Substitutions in a nanobody against a Saprospiraceae DUF3788 protein

The site on this DUF3788 family protein, from a Saprospiraceae bacterium, posed a problem of mixed chemistry. Its helices and loops placed aromatic and aliphatic groups beside lysines, arginines and aspartates, so a binder had to cover nonpolar surface while leaving the neighbouring charges paired or solvated. All structures and binding outcomes described here were computed, not measured.

Target sequence: MSEEPVISVFQDKDQMPDAQGLKIQLEDTYAYWNNIHDFVLDHYPKAVELWSFFSKKYGWGYRLKDKRRAIIYLTPYSGYFVVTMLFGPRALASVYASDIDPWIKKTLEEGKQYPEGKVLRIPVKDATWLDSIKKLIAIKLAF

Starting nanobody (VHH) sequence: DVQLVESGGGLVQPGGSLRLSCAASESIEDIPLVAWYRQGPGEQRELVAVIFKLGFTIYADSVKGRFTISRDNAKNMVYLLMSNLRPEDTAVYYCNRPSKDPWGQGTQVTVSS

The two are predicted to dock like this:
């Protein structure tokens, strides 16, 4: 069971988020959302973007995916967003063995282990984790 | 579909250098990323380095500072330059991309005195 569910600021199932609404809610962090979005599509053009209404409890979430899996989930909050990524066993081993920021490795080590792997959630409130998120995307795309 | 063929492996002494080549059968300009992996005797295949088409790279801690991944789109080549080689680098090395299911034959690197 997830320890910290993500709950989107967009809660109306009949109103899929658009760029204007997203920009208003994310405020200054909209630029970081676009930076991550553009990074994935520039480096993995077969990625497909998708808004999904997960439930009345969790609201609208955004993901970039291919045919096999979600690459990255982005959950909008007021003034920031949360990146969610699932790492299967091989990708997870590569994260630990890579030059990724030690704080990320510690967060994953302390997180709950599921049979499918581990879930990493990173609040994006400023530029602190952008490079780490890009490295994580690279590792996930290698698997 | 694009075929990736590894070459350049061999026997080298500790501290030596070697450059592996990954030759593509078609243009690599539109391939989003290429990665080098390795598998030592009795070990699982591990990620060594990744290069994106726009130049972003990542390395395993064990090789950072010693290995350099690069790509030459004009030659349809991806390279892994390995310096200051150690016995622990002994493995079969593979290059692959995320859409390719089958692995190639790989190229053997043996670091031994």
């Amino acid at each position: 069971m997830s320890e910290e569910p993500v709950i989107s600021v967009f809660q109306d199932k009949d109103q899929m988020p658009d760029a204007q609404g997203l920009k208003i809610q994310l405020e200054d962090t909209y630029a970081y959302w676009n930076n991550i979005h553009d990074f994935v599509l520039d480096h993995y053009p077969k990625a497909v973007e998708l808004w999904s209404f997960f439930s009345k409890k969790y609201g609208w979430g955004y993901r970039l995916k291919d045919k096999r899996r979600a690459i990255i989930y982005l959950t909008p909050y007021s003034g920031y967003f949360v990146v969610t990524m699932l790492f299967g066993p091989r990708a997870l081993a590569s994260v630990y063995a890579s030059d990724i920021d030690p704080w990320i490795k510690k967060t994953l080590e302390e997180g709950k282990q599921y049979p499918e792997g581990k879930v990493l959630r990173i609040p994006v409130k400023d530029a602190t984790w952008l490079d780490s998120i890009k490295k994580l995307i690279a590792i996930k795309l290698a698997f | 579909d694009v075929q990736l063929v590894e070459s350049g492996g061999g026997l080298v002494q500790p501290g030596g250098s070697l450059r592996l080549s990954c030759a593509a059968s078609e243009s690599i300009e539109d391939i989003p990323l290429v990665a080098w992996y390795r598998q030592g005797p009795g070990e699982q295949r591990e990620l060594v380095a990744v290069i994106f088409k726009l130049g972003f790279t990542i390395y395993a801690d064990s090789v950072k500072g010693r290995f350099t991944i690069s790509r030459d789109n004009a030659k349809n080549m991806v390279y892994l330059l390995m310096s200051n080689l150690r016995p622990e680098d002994t493995a079969v090395y593979y290059c692959n991309r995320p859409s390719k299911d089958p692995w190639g034959q790989g190229t053997q690197v043996t670091v031994s005195s």

Residues were numbered sequentially along each chain, not by an antibody scheme. In the starting model, binder CDR1 residues P32 and L33 lay against target Y44, P45 and L141. Binder CDR2 residues F52, L54, F56 and I58 covered the target's helical surface around F39, H43, K135 and I139. The framework also took part, with binder Y37 and L47 at the target's C-terminal A142 and F143, and binder D61 and K64 near target D99.

The first step, V50E in CDR2, made predicted affinity fall sharply. Binder V50 had only grazed target A142, and the glutamate variant could not be placed reliably on the target. Burying a carboxylate beside a nonpolar surface was a plausible cost, though there were no dependable new contacts to confirm it. The starting sequence remained the working design.

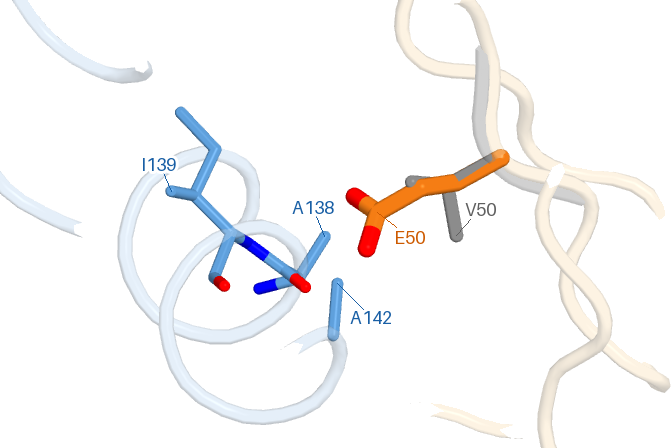
V50E, with the variant laid onto the earlier pose, showing the old side chain in gray, the new one in orange and target A138, I139 and A142 in blue. Only one of the repeated predictions is pictured each time, with dashes for its possible hydrogen bonds; the text goes by what most predictions agree on, which may be fewer bonds.

L33F in CDR1 gave a poorer predicted binder and was dropped. The leucine had rested against target L141, whereas the model with phenylalanine left the binding orientation uncertain. A larger, rigid ring may have fitted badly where a branched aliphatic side chain had sat.

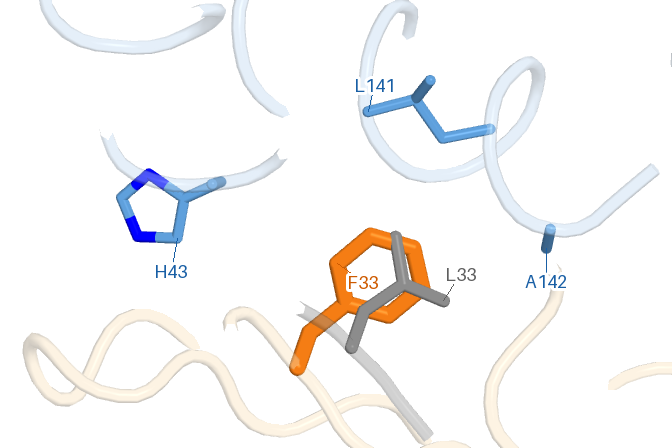
L33F beside target H43, L141 and A142.

With I58L in CDR2, computed binding stayed about level, and the working design kept isoleucine. Leucine preserved the packing on target K135 and I139 and also reached A138. Elsewhere, binder S99 gained a hydrogen bond to target R68, while binder Y37 lost its packing on target F143. The two isomers appeared to serve this surface about equally.

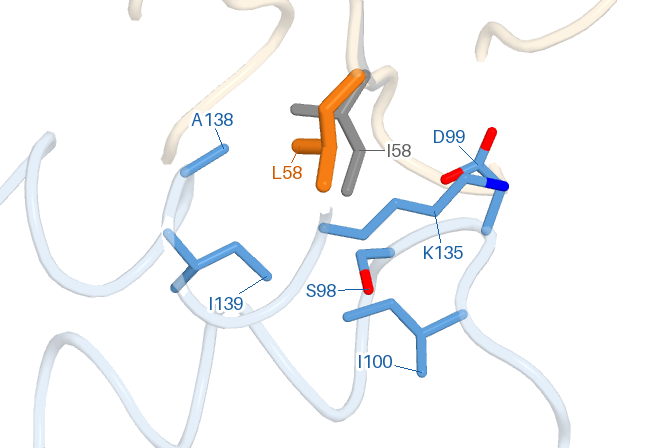
I58L among target I100, K135, A138 and I139.

F56Q in CDR2 was predicted to impair binding. The phenylalanine had lain against target F39, K134 and K135, where a ring could meet both another aromatic group and the hydrocarbon stems of the lysines. No trustworthy arrangement emerged for the glutamine variant. A polar amide was probably a poor replacement for that nonpolar face, and F56 stayed.

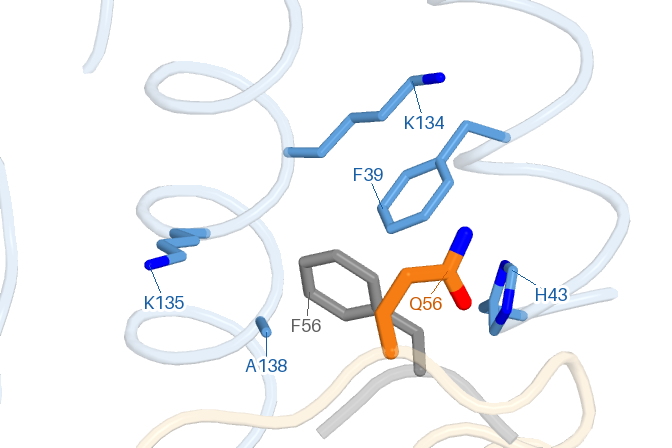
F56Q near target F39, K134 and K135.

Predicted affinity rose with S99D in CDR3. The serine had had no consistent partner, but the aspartate formed a salt bridge with target K46, despite also lying near the negative charge of target D66. Binder F56 and I58 gained packing on target A138, and F56 lost it on target K134. The new charge pair may have outweighed the repulsion, and S99D entered the working design.

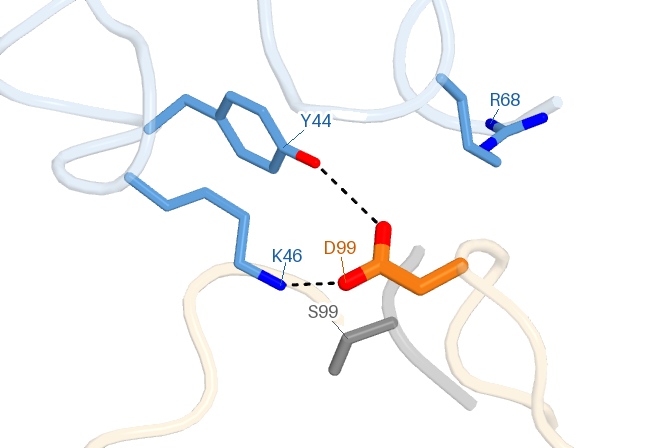
S99D with target Y44, K46 and R68.

The next step, F56L, sent computed binding steeply down. In the working design the ring had packed against target F39 and A138, while leucine met K135 instead and the binder shifted its pose. Binder P32 and L33 moved from target Y44 to H43, and L33 also exchanged target L141 for A138. Together with the glutamine result, this suggested that position 56 needed the size or shape of the ring as well as its nonpolar character. Phenylalanine was retained.

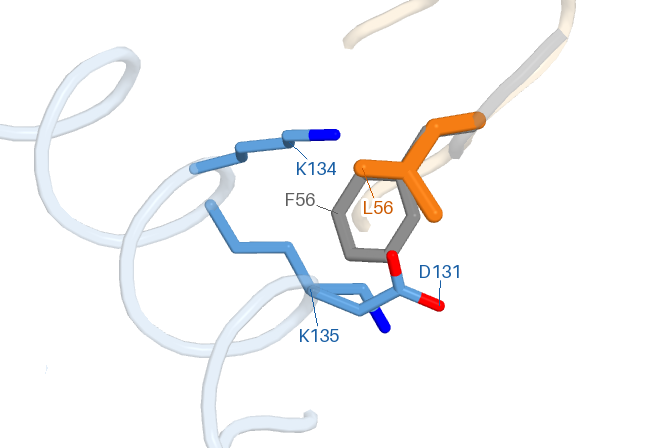
F56L, with the old binder laid onto the new pose, beside target D131, K134 and K135.

F52L in CDR2 produced a much better predicted binder and was carried forward. Phenylalanine had contacted target H43, A138 and L141, and leucine kept H43 and A138 while trading L141 for F39. Nearby, binder K53 and L54 gained packing on target H43, and binder F56 regained target K134. Binder L33, I58 and D61 lost packing on target Y44, A138 and D99, respectively. The smaller side chain plausibly let CDR2 settle more closely around target F39 and H43.

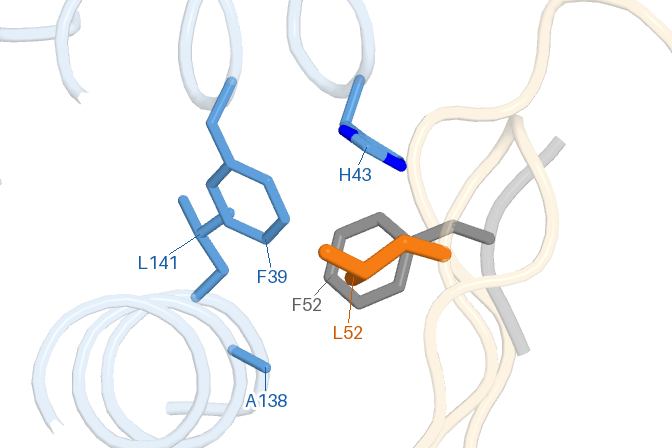
F52L among target F39, H43, A138 and L141.

The predicted effect of P32R in CDR1 was strongly negative. Arginine still lay against target Y44, as proline had, but it brought a positive charge close to target R69. Repulsion, the loss of proline's restraint on the loop, or both could have been responsible. The working design kept P32.

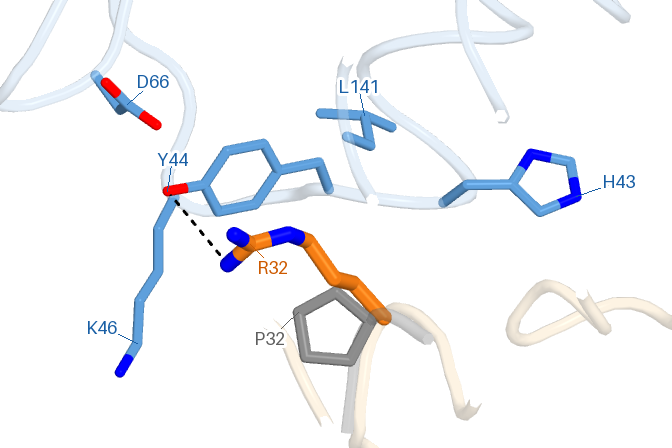
P32R near target H43, Y44, K46 and D66.

K53R in CDR2 was predicted to improve binding. Lysine had packed only on target H43, whereas arginine kept that contact, extended to target P45 and hydrogen-bonded to the backbone of target D42. Since the charge was unchanged, the benefit probably came from the reach and hydrogen-bonding geometry of the guanidinium group. The working design became F52L+K53R+S99D.

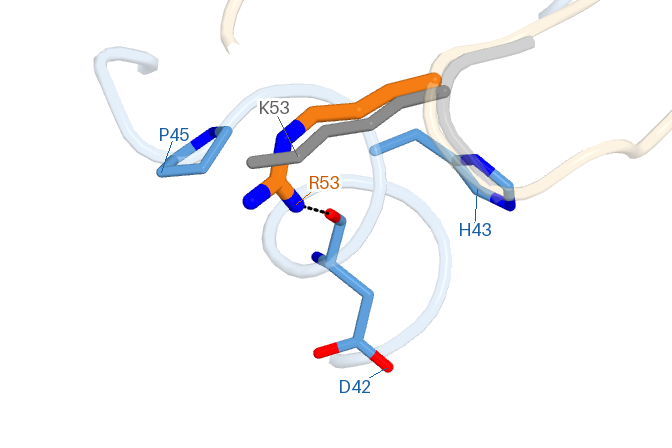
K53R beside target D42, H43 and P45.

L33F was tried again on this background, and predicted affinity fell a long way. Leucine and phenylalanine both packed against target L141 and A142, so the contacts did not explain the loss. The result nevertheless agreed with the earlier attempt, and leucine stayed.

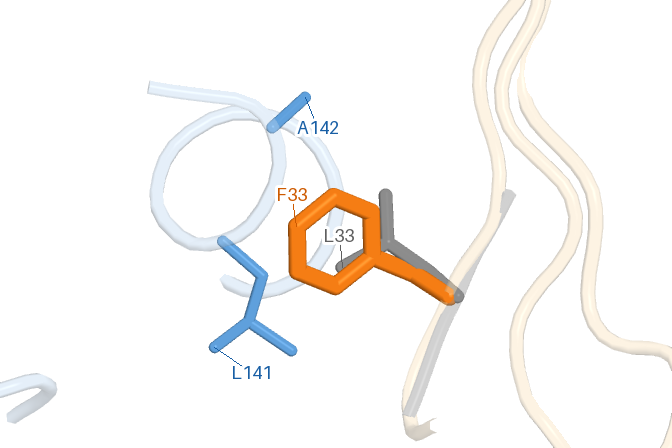
L33F against target L141 and A142.

R53Q gave a far poorer predicted binder and was set aside. Glutamine lost the hydrogen bond to the backbone of target D42 and only brushed D42, H43 and P45. Being shorter and neutral, it apparently could not span the gap as arginine had. Lysine had also done less well than arginine, so neither a positive charge nor a polar tip alone seemed to match the guanidinium group.

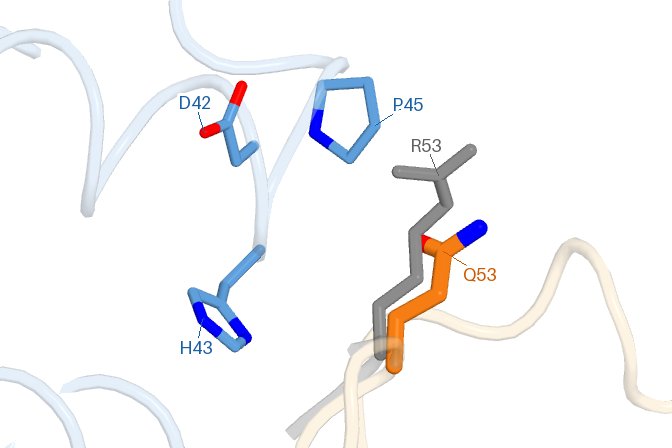
R53Q beside target D42, H43 and P45.

Computed binding went down heavily with L52P. Leucine had touched target F39, H43 and A138, but proline kept only H43. Other contacts rearranged, with binder P32 moving from target Y44 to H43, and binder L33 and L47 leaving target A142 for A138 and I139, respectively. Proline probably underfilled the space and may have distorted the CDR2 backbone. Leucine, intermediate in size between proline and phenylalanine, remained in place.

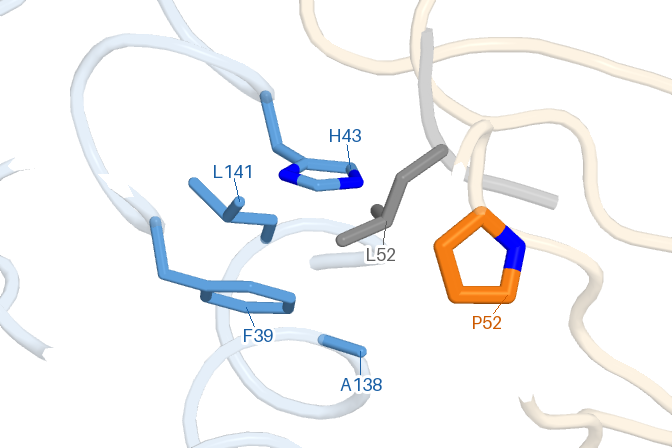
L52P among target F39, H43, A138 and L141.

For P98S in CDR3, the predicted effect was positive. Proline had packed on target L141 and A142, while serine made only glancing contact with those residues and with target R68 and F143. The gains appeared at the adjacent binder D99, which formed a salt bridge with target R90, a backbone-to-backbone hydrogen bond with target A142 and packing on target F143. Binder L47 lost its contact with target A142. Removing the proline seemed to free the loop to reposition the aspartate, and P98S joined the working design.

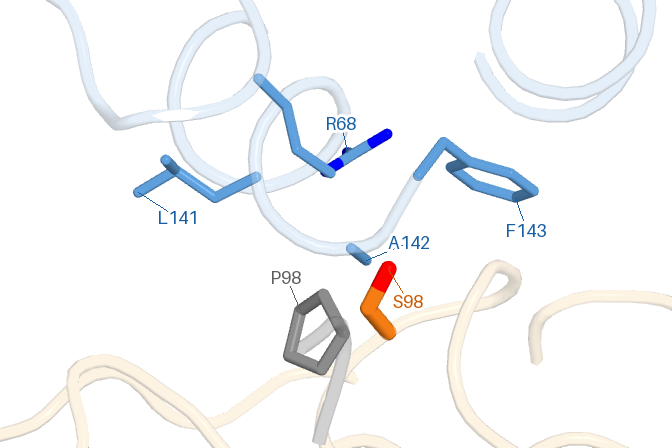
P98S with target R68, L141, A142 and F143.

I58V left predicted affinity essentially unchanged and was not adopted. The shorter valine held on to target K135 and I139 but no longer reached target I100. Binder L47 gained packing on target I139 and A142, which may have offset the loss.

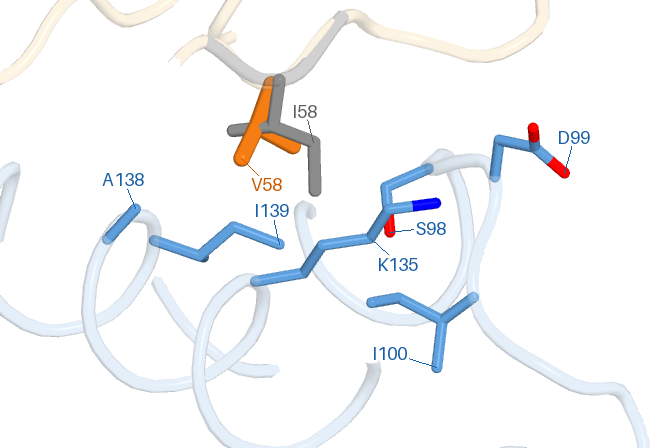
I58V near target I100, K135 and I139.

V50W was predicted to impair binding severely. Valine had made only light contact with target A138 and A142, whereas tryptophan packed against target S94 and I139. However, binder Y37 lost its hydrogen bond to the backbone of target A142, binder L47 came off target F143, and binder D61 shifted its packing from target A97 to D99. The bulky indole probably pushed the framework out of position. Valine was kept, and the glutamate and tryptophan results together suggested a space suited to a small nonpolar residue.

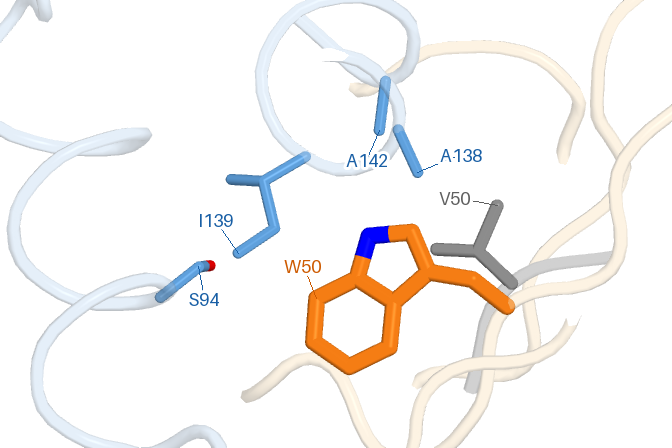
V50W among target S94, A138, I139 and A142.

With I58T, computed binding was about the same as for the working design. Threonine only skimmed target D99, K135, A138 and I139, where isoleucine had packed on I100, K135 and I139. Binder Y59 and D61 lost hydrogen bonds to the backbone of target D99, and D61 moved its packing from target A97 to D99. Binder L47 again picked up target I139 and A142, perhaps in compensation, though the contacts did not fully explain the tolerance. Isoleucine was retained.

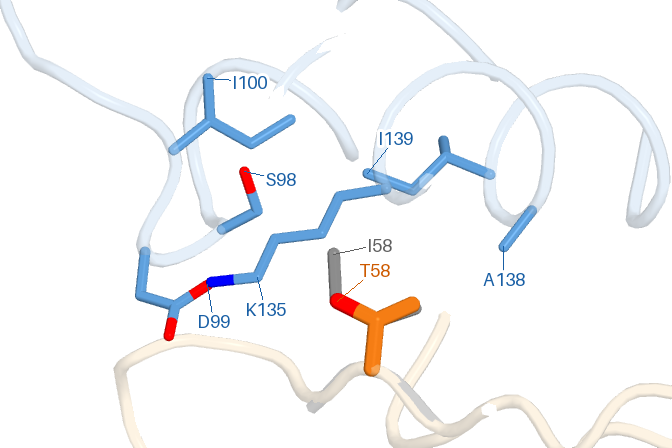
I58T near target D99, I100, K135, A138 and I139.

The best design overall was F52L+K53R+P98S+S99D, a far better predicted binder than the starting nanobody, with a confidently modelled interface.

Final sequence: DVQLVESGGGLVQPGGSLRLSCAASESIEDIPLVAWYRQGPGEQRELVAVILRLGFTIYADSVKGRFTISRDNAKNMVYLLMSNLRPEDTAVYYCNRSDKDPWGQGTQVTVSS

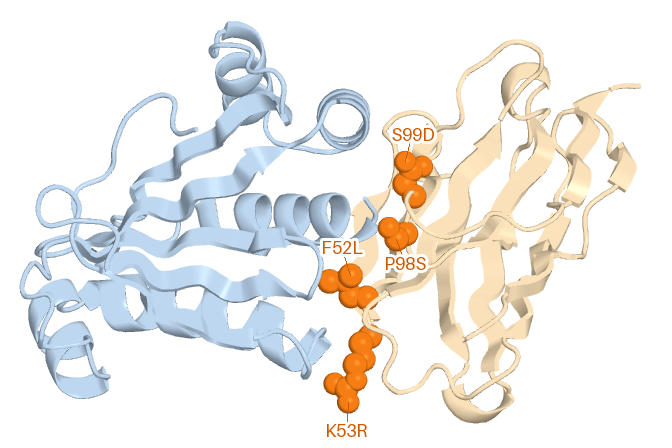
The whole final complex, with the target in pale blue, the binder in pale orange and the side chains of F52L+K53R+P98S+S99D as orange spheres.

The predictions favored closely fitted nonpolar side chains over target F39, H43 and A138, with leucine at binder position 52 and an aromatic ring at 56. Beside them, arginine at 53 reached the backbone of target D42. In CDR3 they favored aspartate at 99, preceded by serine instead of proline, which appeared to let it engage target R90, A142 and F143. In CDR1, proline at 32 and leucine at 33 suited target Y44 and L141. Binder Y37, R45, L47, L54, Y59, D61, K64 and K100 also contributed to the modelled interface, but were never varied.

Binder position 58 was permissive, accepting leucine, valine or threonine with little predicted change, whereas position 50 did best with valine despite its light contact. The changes to avoid, on these predictions, were an acidic or bulky residue at 50, phenylalanine at 33 or 52, proline at 52, arginine at 32, glutamine at 53 and loss of the ring at 56.